The target is a toprim domain-containing protein from Mycobacteroides abscessus, possibly a single domain of it. The site combines a helical surface with neighboring strand and loop residues.

Target sequence: MTVAGDRPRLYNTLSLWKPVETVAITEGELDAIAAESCGTRAVGVPGATSWQRYFREPFLGYQTVYILADGDEAGIQFANTVASDLPNARIVPMPKGSDVNDFVLREGREALKDRLK

Starting binder, a nanobody: EVQLVESGGGLVQPGGSLRLSCAASGFNFSYFAMSWVRQAPGKGLEWVATIRSRYDTTYYVDSVKGRFTISRDNAKKSLYLQMNSLRAEDTAVYYCARTMIIYGDGRDPVDILHRGQGTLVTVSS

A model of the two together, with the target as the first chain:
């Protein structure tokens, strides 16, 4: 049984109209730069205490907004804050104790892209 | 050290009510989504309900909608589950869990980061 809702026949015709764009959100500019060095379009946003609900507006049109969360309590707070305002978001946590830059340096550029599938 | 201590379980007749409590310590409670999960005898874990840290948005498994209410008190670092109209199939050990909601729309699955030792709820005549 497939969960994705795709069928092999013509029932997928509307899927040809799907938005093709995804984007990542990071806490701050340094992690956005690290994600972009891996070929992932990324936008740095303010941390949890400075995030405002209206910041969501440029992101609502994307098919998926990945939130790259640092692997600590502050990163989780950031991700929860942003995801609460973005129904199209998916949280992608970094390993415990790592930020995006640490992950890329340790695991390589392709590893980050693989987590965004 | 993260600690989650559940209480309020017990034996109750079908149609009855119980209120579960969870005291949390060792982390910033207001940062995290919190959930109740349960395990019936001989079964795997079943997600029951989640409450977000922001806006107190709630989500429930279909089998408990309208009967259970999850709530939180960030000042007391406490999570609650009000269970009404209890049925025999609600019999389980109930766990308080620190969780992450992966999807912005709140769909399953949730990631369980930590859970307590549980409190037993038995619904029996």
């Amino acid at each position: 049984m497939t969960v994705a809702g795709d069928r092999p026949r013509l029932y997928n015709t509307l899927s040809l109209w799907k938005p093709v764009e995804t984007v990542a959100i990071t806490e701050g500019e340094l992690d956005a730069i690290a994600a972009e060095s891996c070929g992932t379009r990324a936008v740095g946003v303010p941390g949890a205490t400075s995030w405002q609900r209206y910041f969501r507006e440029p992101f609502l049109g994307y098919q998926t907004v990945y939130i790259l969360a640092d692997g600590d309590e502050a990163g989780i707070q950031f991700a929860n804050t942003v995801a609460s305002d973005l129904p199209n978001a998916r949280i992608v946590p970094m390993p415990k104790g790592s930020d995006v830059n640490d992950f890329v340096l340790r695991e390589g550029r392709e590893a980050l892209k693989d987590r965004l599938k | 050290e993260v600690q989650l201590v559940e209480s309020g379980g017990g034996l109750v007749q079908p149609g009855g009510s119980l209120r579960l409590s969870c005291a949390a310590s060792g982390f910033n409670f207001s940062y995290f989504a919190m959930s109740w999960v349960r395990q019936a005898p001989g079964k795997g874990l079943e997600w029951v309900a989640t409450i977000r840290s922001r806006y107190d948005t709630t989500y429930y498994v279909d089998s408990v909608k309208g009967r259970f209410t999850i709530s939180r008190d960030n000042a007391k670092k406490s999570l609650y589950l009000q269970m009404n109209s209890l049925r025999a199939e609600d019999t389980a050990v109930y766990y308080c869990a620190r969780t992450m909601i992966i999807y912005g729309d709140g769909r399953d699955p949730v990631d369980i980061l930590h859970r307590g030792q549980g409190t037993l709820v038995t619904v029996s005549s």

Numbering runs sequentially along each chain, not by an antibody scheme. Every structure and outcome here comes from a computational model, and none is measured. Each candidate is compared with the reference, the best design so far.

How does R to S at position 98, in the binder's CDR3, compare with the start?

Prediction: Predicted affinity falls sharply. R98 forms a salt bridge with target E73, and with serine the model cannot place the binder reliably. A short, neutral side chain probably cannot replace that charge pair.

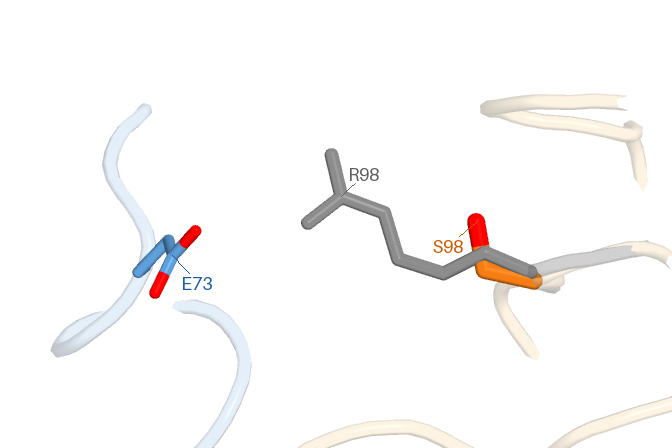
R to S at position 98, overlaid on the reference pose near target E73, with the old side chain gray, the new orange and target residues blue. Here and below, any dashes link polar atoms that lie close in one sampled model; some don't hold up in repeat predictions, and the text doesn't count them.

What about N to Y at position 28, in CDR1, with Y to F at position 103, in CDR3?

Prediction: The candidate greatly underperforms in silico. In the reference, N28 only grazes target E73, while Y103 rests against target R90. The new pose is uncertain, and either the added bulk or the missing hydroxyl could be responsible.

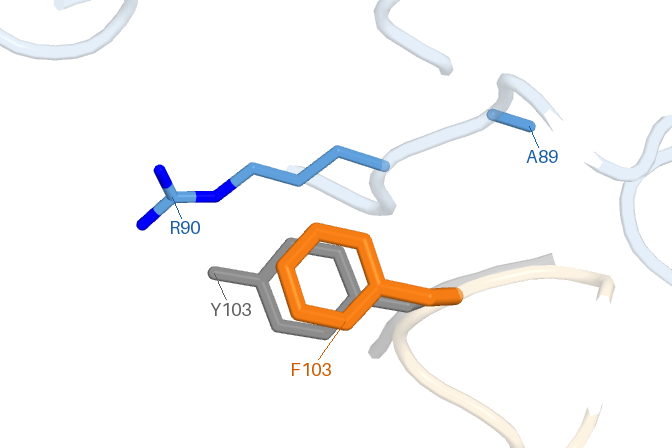
Y to F at position 103, beside target A89 and R90.

What follows from Y to N at position 31, in CDR1, plus M to F at position 100, in CDR3?

Prediction: This pair comes out far behind in the prediction. Y31 contacts target E73 and hydrogen-bonds with Q77 and N80, while M100 lies against target I76 and I91. Asparagine may cover too little surface, or a rigid ring may fit poorly, but no dependable pose emerges.

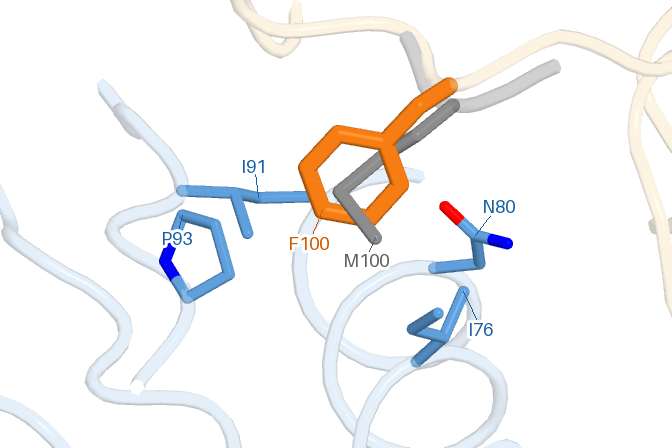
M to F at position 100, among target I76, N80, I91 and P93.

How does D to G at position 105, in CDR3, fare?

Prediction: The mutation is computed to be highly unfavorable. D105 sits against target P87 and shares a backbone hydrogen bond with it. The candidate has no reliable placement, perhaps because glycine removes packing and loosens the loop.

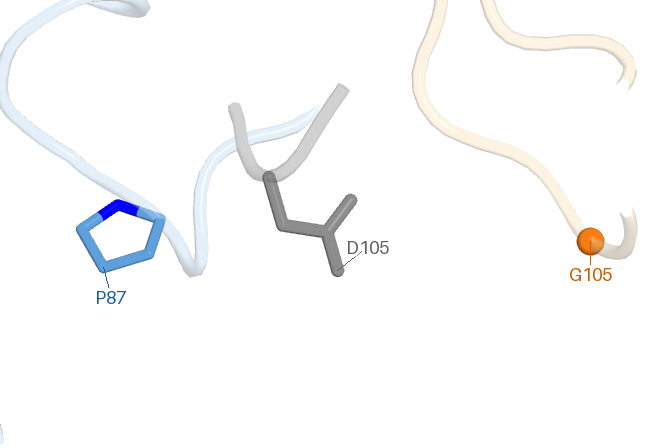
D to G at position 105, overlaid on the reference pose near target P87.

What does M to T at position 100 do?

Prediction: A much weaker binder is expected. Methionine's long, nonpolar chain reaches target I76 and I91, whereas threonine leaves the pose unresolved. It is probably too short and polar for this patch.

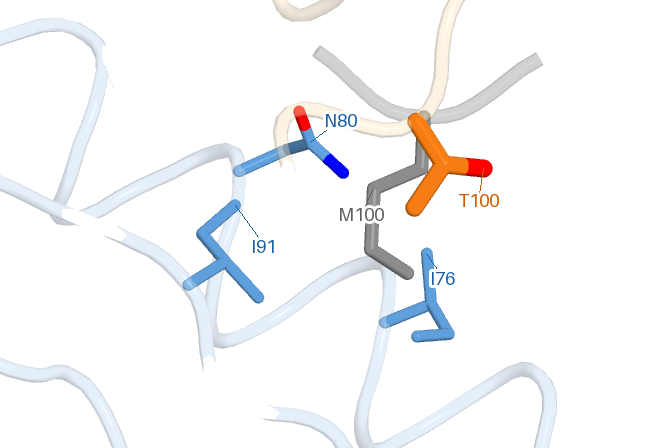
M to T at position 100, with target I76, N80 and I91.

And I to R at position 102, in CDR3?

Prediction: Predicted affinity falls. The backbone hydrogen bond to target I91 survives. Elsewhere, binder M100 gains contact with target P93, and binder Y55 loses its packing against target D85. These changes give no clear explanation, though a positive charge near target R90 may be unwelcome.

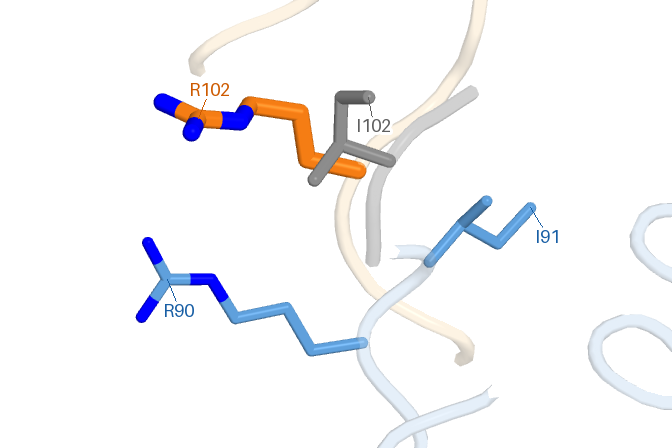
I to R at position 102, beside target R90 and I91.

What happens in CDR2 with R to Q at position 52 and R to L at position 54?

Prediction: The candidate underperforms badly in silico, so the start remains the reference. Both arginines touch target S84, and R54 also meets target T81 and forms a salt bridge with target D85. No trustworthy pose remains. Losing the bridge is a plausible cause, but neither mutation is tested alone.

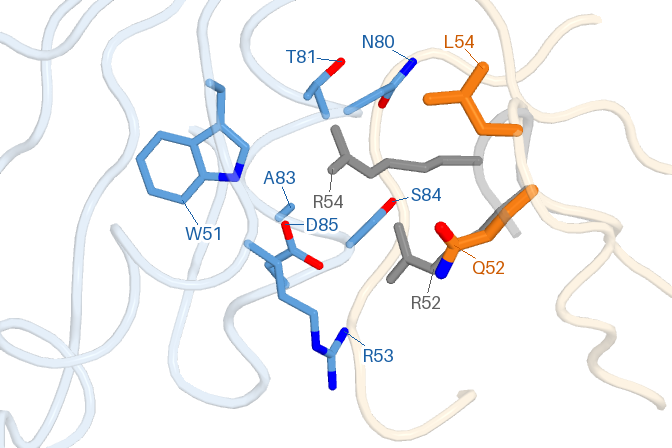
R to Q at position 52 and R to L at position 54, overlaid on the reference pose near target T81, S84 and D85.

How does G to R at position 104, in CDR3, fare?

Prediction: It comes out ahead in the prediction and becomes the reference. G104 shares a backbone hydrogen bond with target A89, whereas R104 has no lasting partner on the target. The pose shifts: binder Y31 trades packing against target Q77 for T81, and binder F32 trades target E73 for N80. Binder R52 leaves target S84 and hydrogen-bonds to the backbone of target P87. The benefit therefore seems indirect, possibly through a change in loop shape.

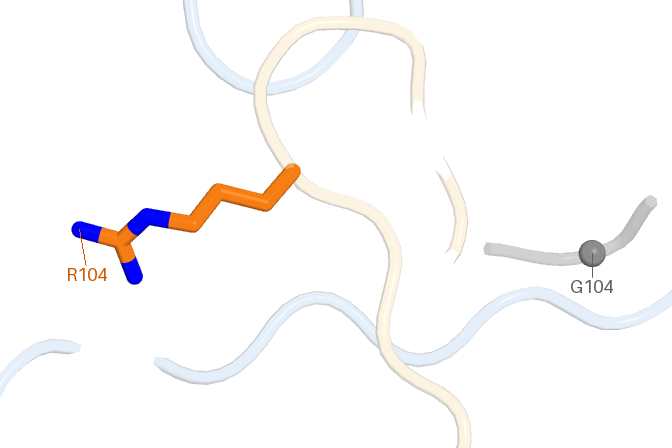
G to R at position 104, with the earlier binder overlaid on the candidate's pose.

What comes of F to P at position 32, in CDR1, with Y to W at position 103?

Prediction: Predicted affinity drops steeply. F32 covers target I76, Q77 and N80, but proline scarcely reaches N80. W103 keeps tyrosine's packing partners and its backbone bond to target I91, while another hydrogen bond moves from the backbone of target K117 to L116. Binder Y31 gains packing against target N80. The lost ring at position 32 looks the likelier cause, although it is not isolated.

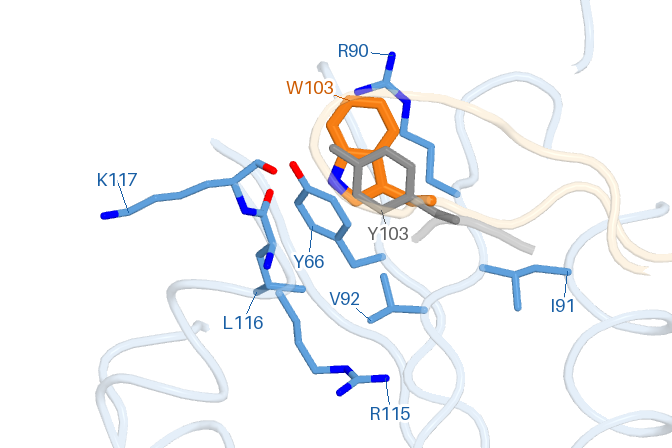
Y to W at position 103, among target Y66, R90, V92, L116 and K117.

What does R to Y at position 104 do?

Prediction: The candidate is about level in silico, and R104 stays. Tyrosine leans against target R115 where arginine has no stable contact, but this apparently adds little.

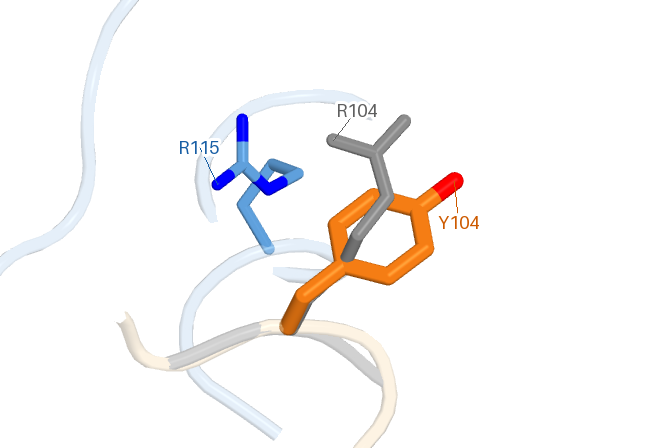
R to Y at position 104, beside target R115.

With R104 in place, how do R to Q at position 52 and R to L at position 54 fare?

Prediction: The pair is computed to be strongly unfavorable. In the reference, R52 hydrogen-bonds to the backbone of target L86 and P87, and R54 pairs with target D85 despite the like charge of target R53 nearby. The candidate docks differently, with Q52 against target P93 and L54 against target P95 and R115. One or both arginines probably help set the orientation.

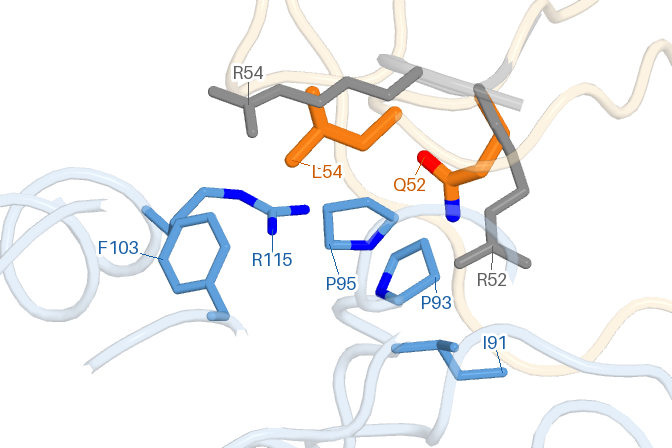
R to Q at position 52 and R to L at position 54, with the earlier binder overlaid on the candidate's pose near target P93, P95 and R115.

What about Y to H at position 31 together with Y to F at position 55, in CDR2?

Prediction: Predicted affinity rises, and both mutations join the reference. H31 keeps tyrosine's contact with target T81, adds a hydrogen bond to it and reaches target S84. F55 gives up hydrogen bonds to target R56 and the D85 backbone, but still lies against target S84, D85 and P87, and now L86. A small polar ring may suit the helix's hydroxyl groups, and a nonpolar ring the adjoining loop. Neither mutation can be credited alone.

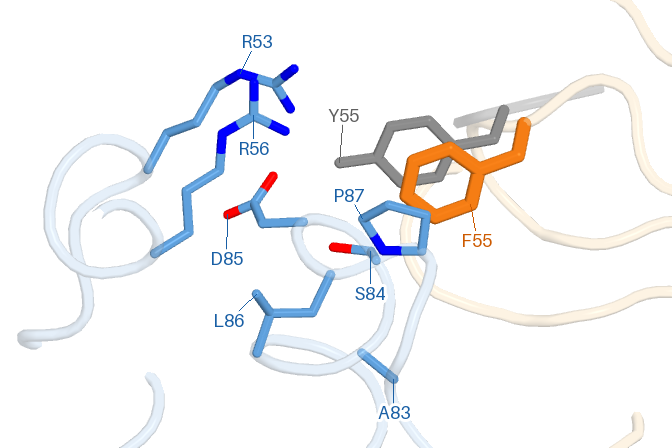
Y to F at position 55, with target R56, S84, D85, L86 and P87.

Alongside H31 and F55, how does R to Y at position 104 compare?

Prediction: Predicted affinity is essentially unchanged, so the reference keeps R104. Tyrosine again supplies a contact with target R115 that arginine lacks, suggesting that an extra contact need not be a useful one.

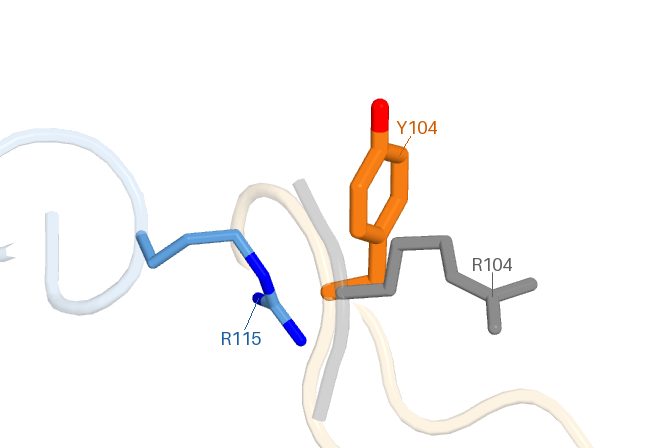
R to Y at position 104, next to target R115.

What follows from F to Y at position 32 plus Y to E at position 103?

Prediction: This is expected to be a far weaker binder. Y32 retains target N80 but loses I76 and Q77. E103 keeps target Y66 and the backbone bond to I91, but loses R90, V92, L116 and K117. Binder I102 parts from target P93, and binder D108 loses its salt bridge with target R90. New contacts from binder R52, S53 and I101 do not compensate. Reduced aromatic packing at either position could explain the result.

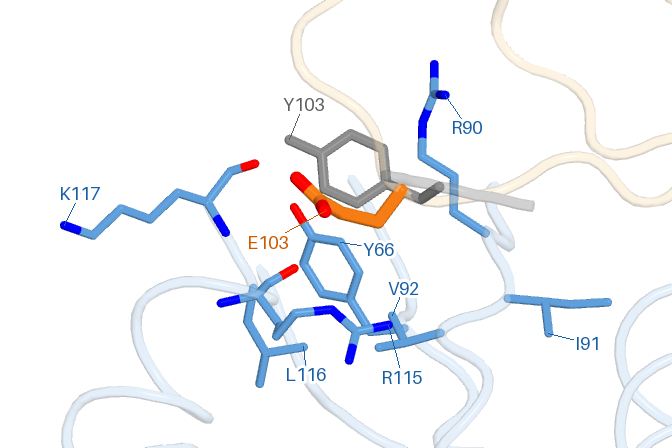
Y to E at position 103, among target Y66, R90, V92, L116 and K117.

How does S to K at position 53, in CDR2, fare?

Prediction: It comes out far behind in the prediction and is not kept. S53 just brushes target S84, and lysine finds no consistent partner. The pose shifts, costing binder H31 its hydrogen bond to target T81 and binder F55 its packing against target S84 and D85. The long, charged side chain may unsettle its neighbors.

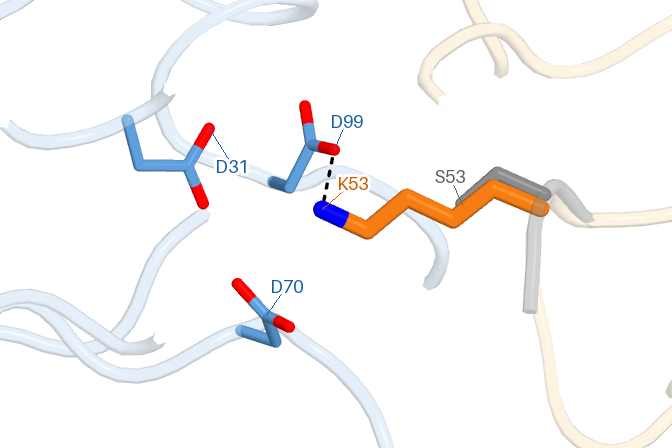
S to K at position 53, with the earlier binder overlaid on the candidate's pose and target D31, D70 and D99 drawn.

The best design carries Y to H at position 31, Y to F at position 55 and G to R at position 104. It far outperforms the start in silico, with a confidently modelled interface.

Final sequence: EVQLVESGGGLVQPGGSLRLSCAASGFNFSHFAMSWVRQAPGKGLEWVATIRSRFDTTYYVDSVKGRFTISRDNAKKSLYLQMNSLRAEDTAVYYCARTMIIYRDGRDPVDILHRGQGTLVTVSS

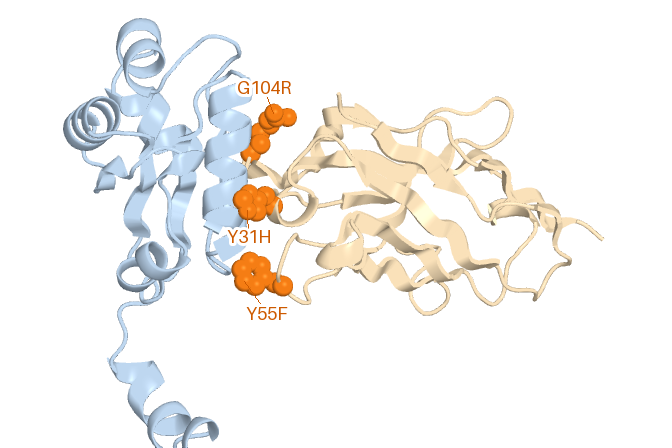
The final complex, with the target pale blue, the binder pale orange and side chains that differ from the start as orange spheres.

For this target, the predictions favor nonpolar packing supported by charge pairs. Binder R98, R54 and D108 complement target E73, D85 and R90, respectively, while binder R52 bonds to the target's loop backbone. Position 100 appears to need a long, flexible nonpolar side chain against target I76 and I91, with binder I102 against target P93. Aromatic rings carry much of the remaining interface: F32 on the helix, and Y103 against target Y66, R90, V92, L116 and K117. Binder H31 and F55 are favored as a pair, and arginine and tyrosine serve about equally at position 104.

The predictions disfavor serine at binder position 98, threonine at 100, glycine at 105, and long positive side chains at 53 or 102. They also argue against replacing the arginines at 52 and 54 together, and against the paired substitutions tried at 28 and 103, 31 and 100, and 32 and 103.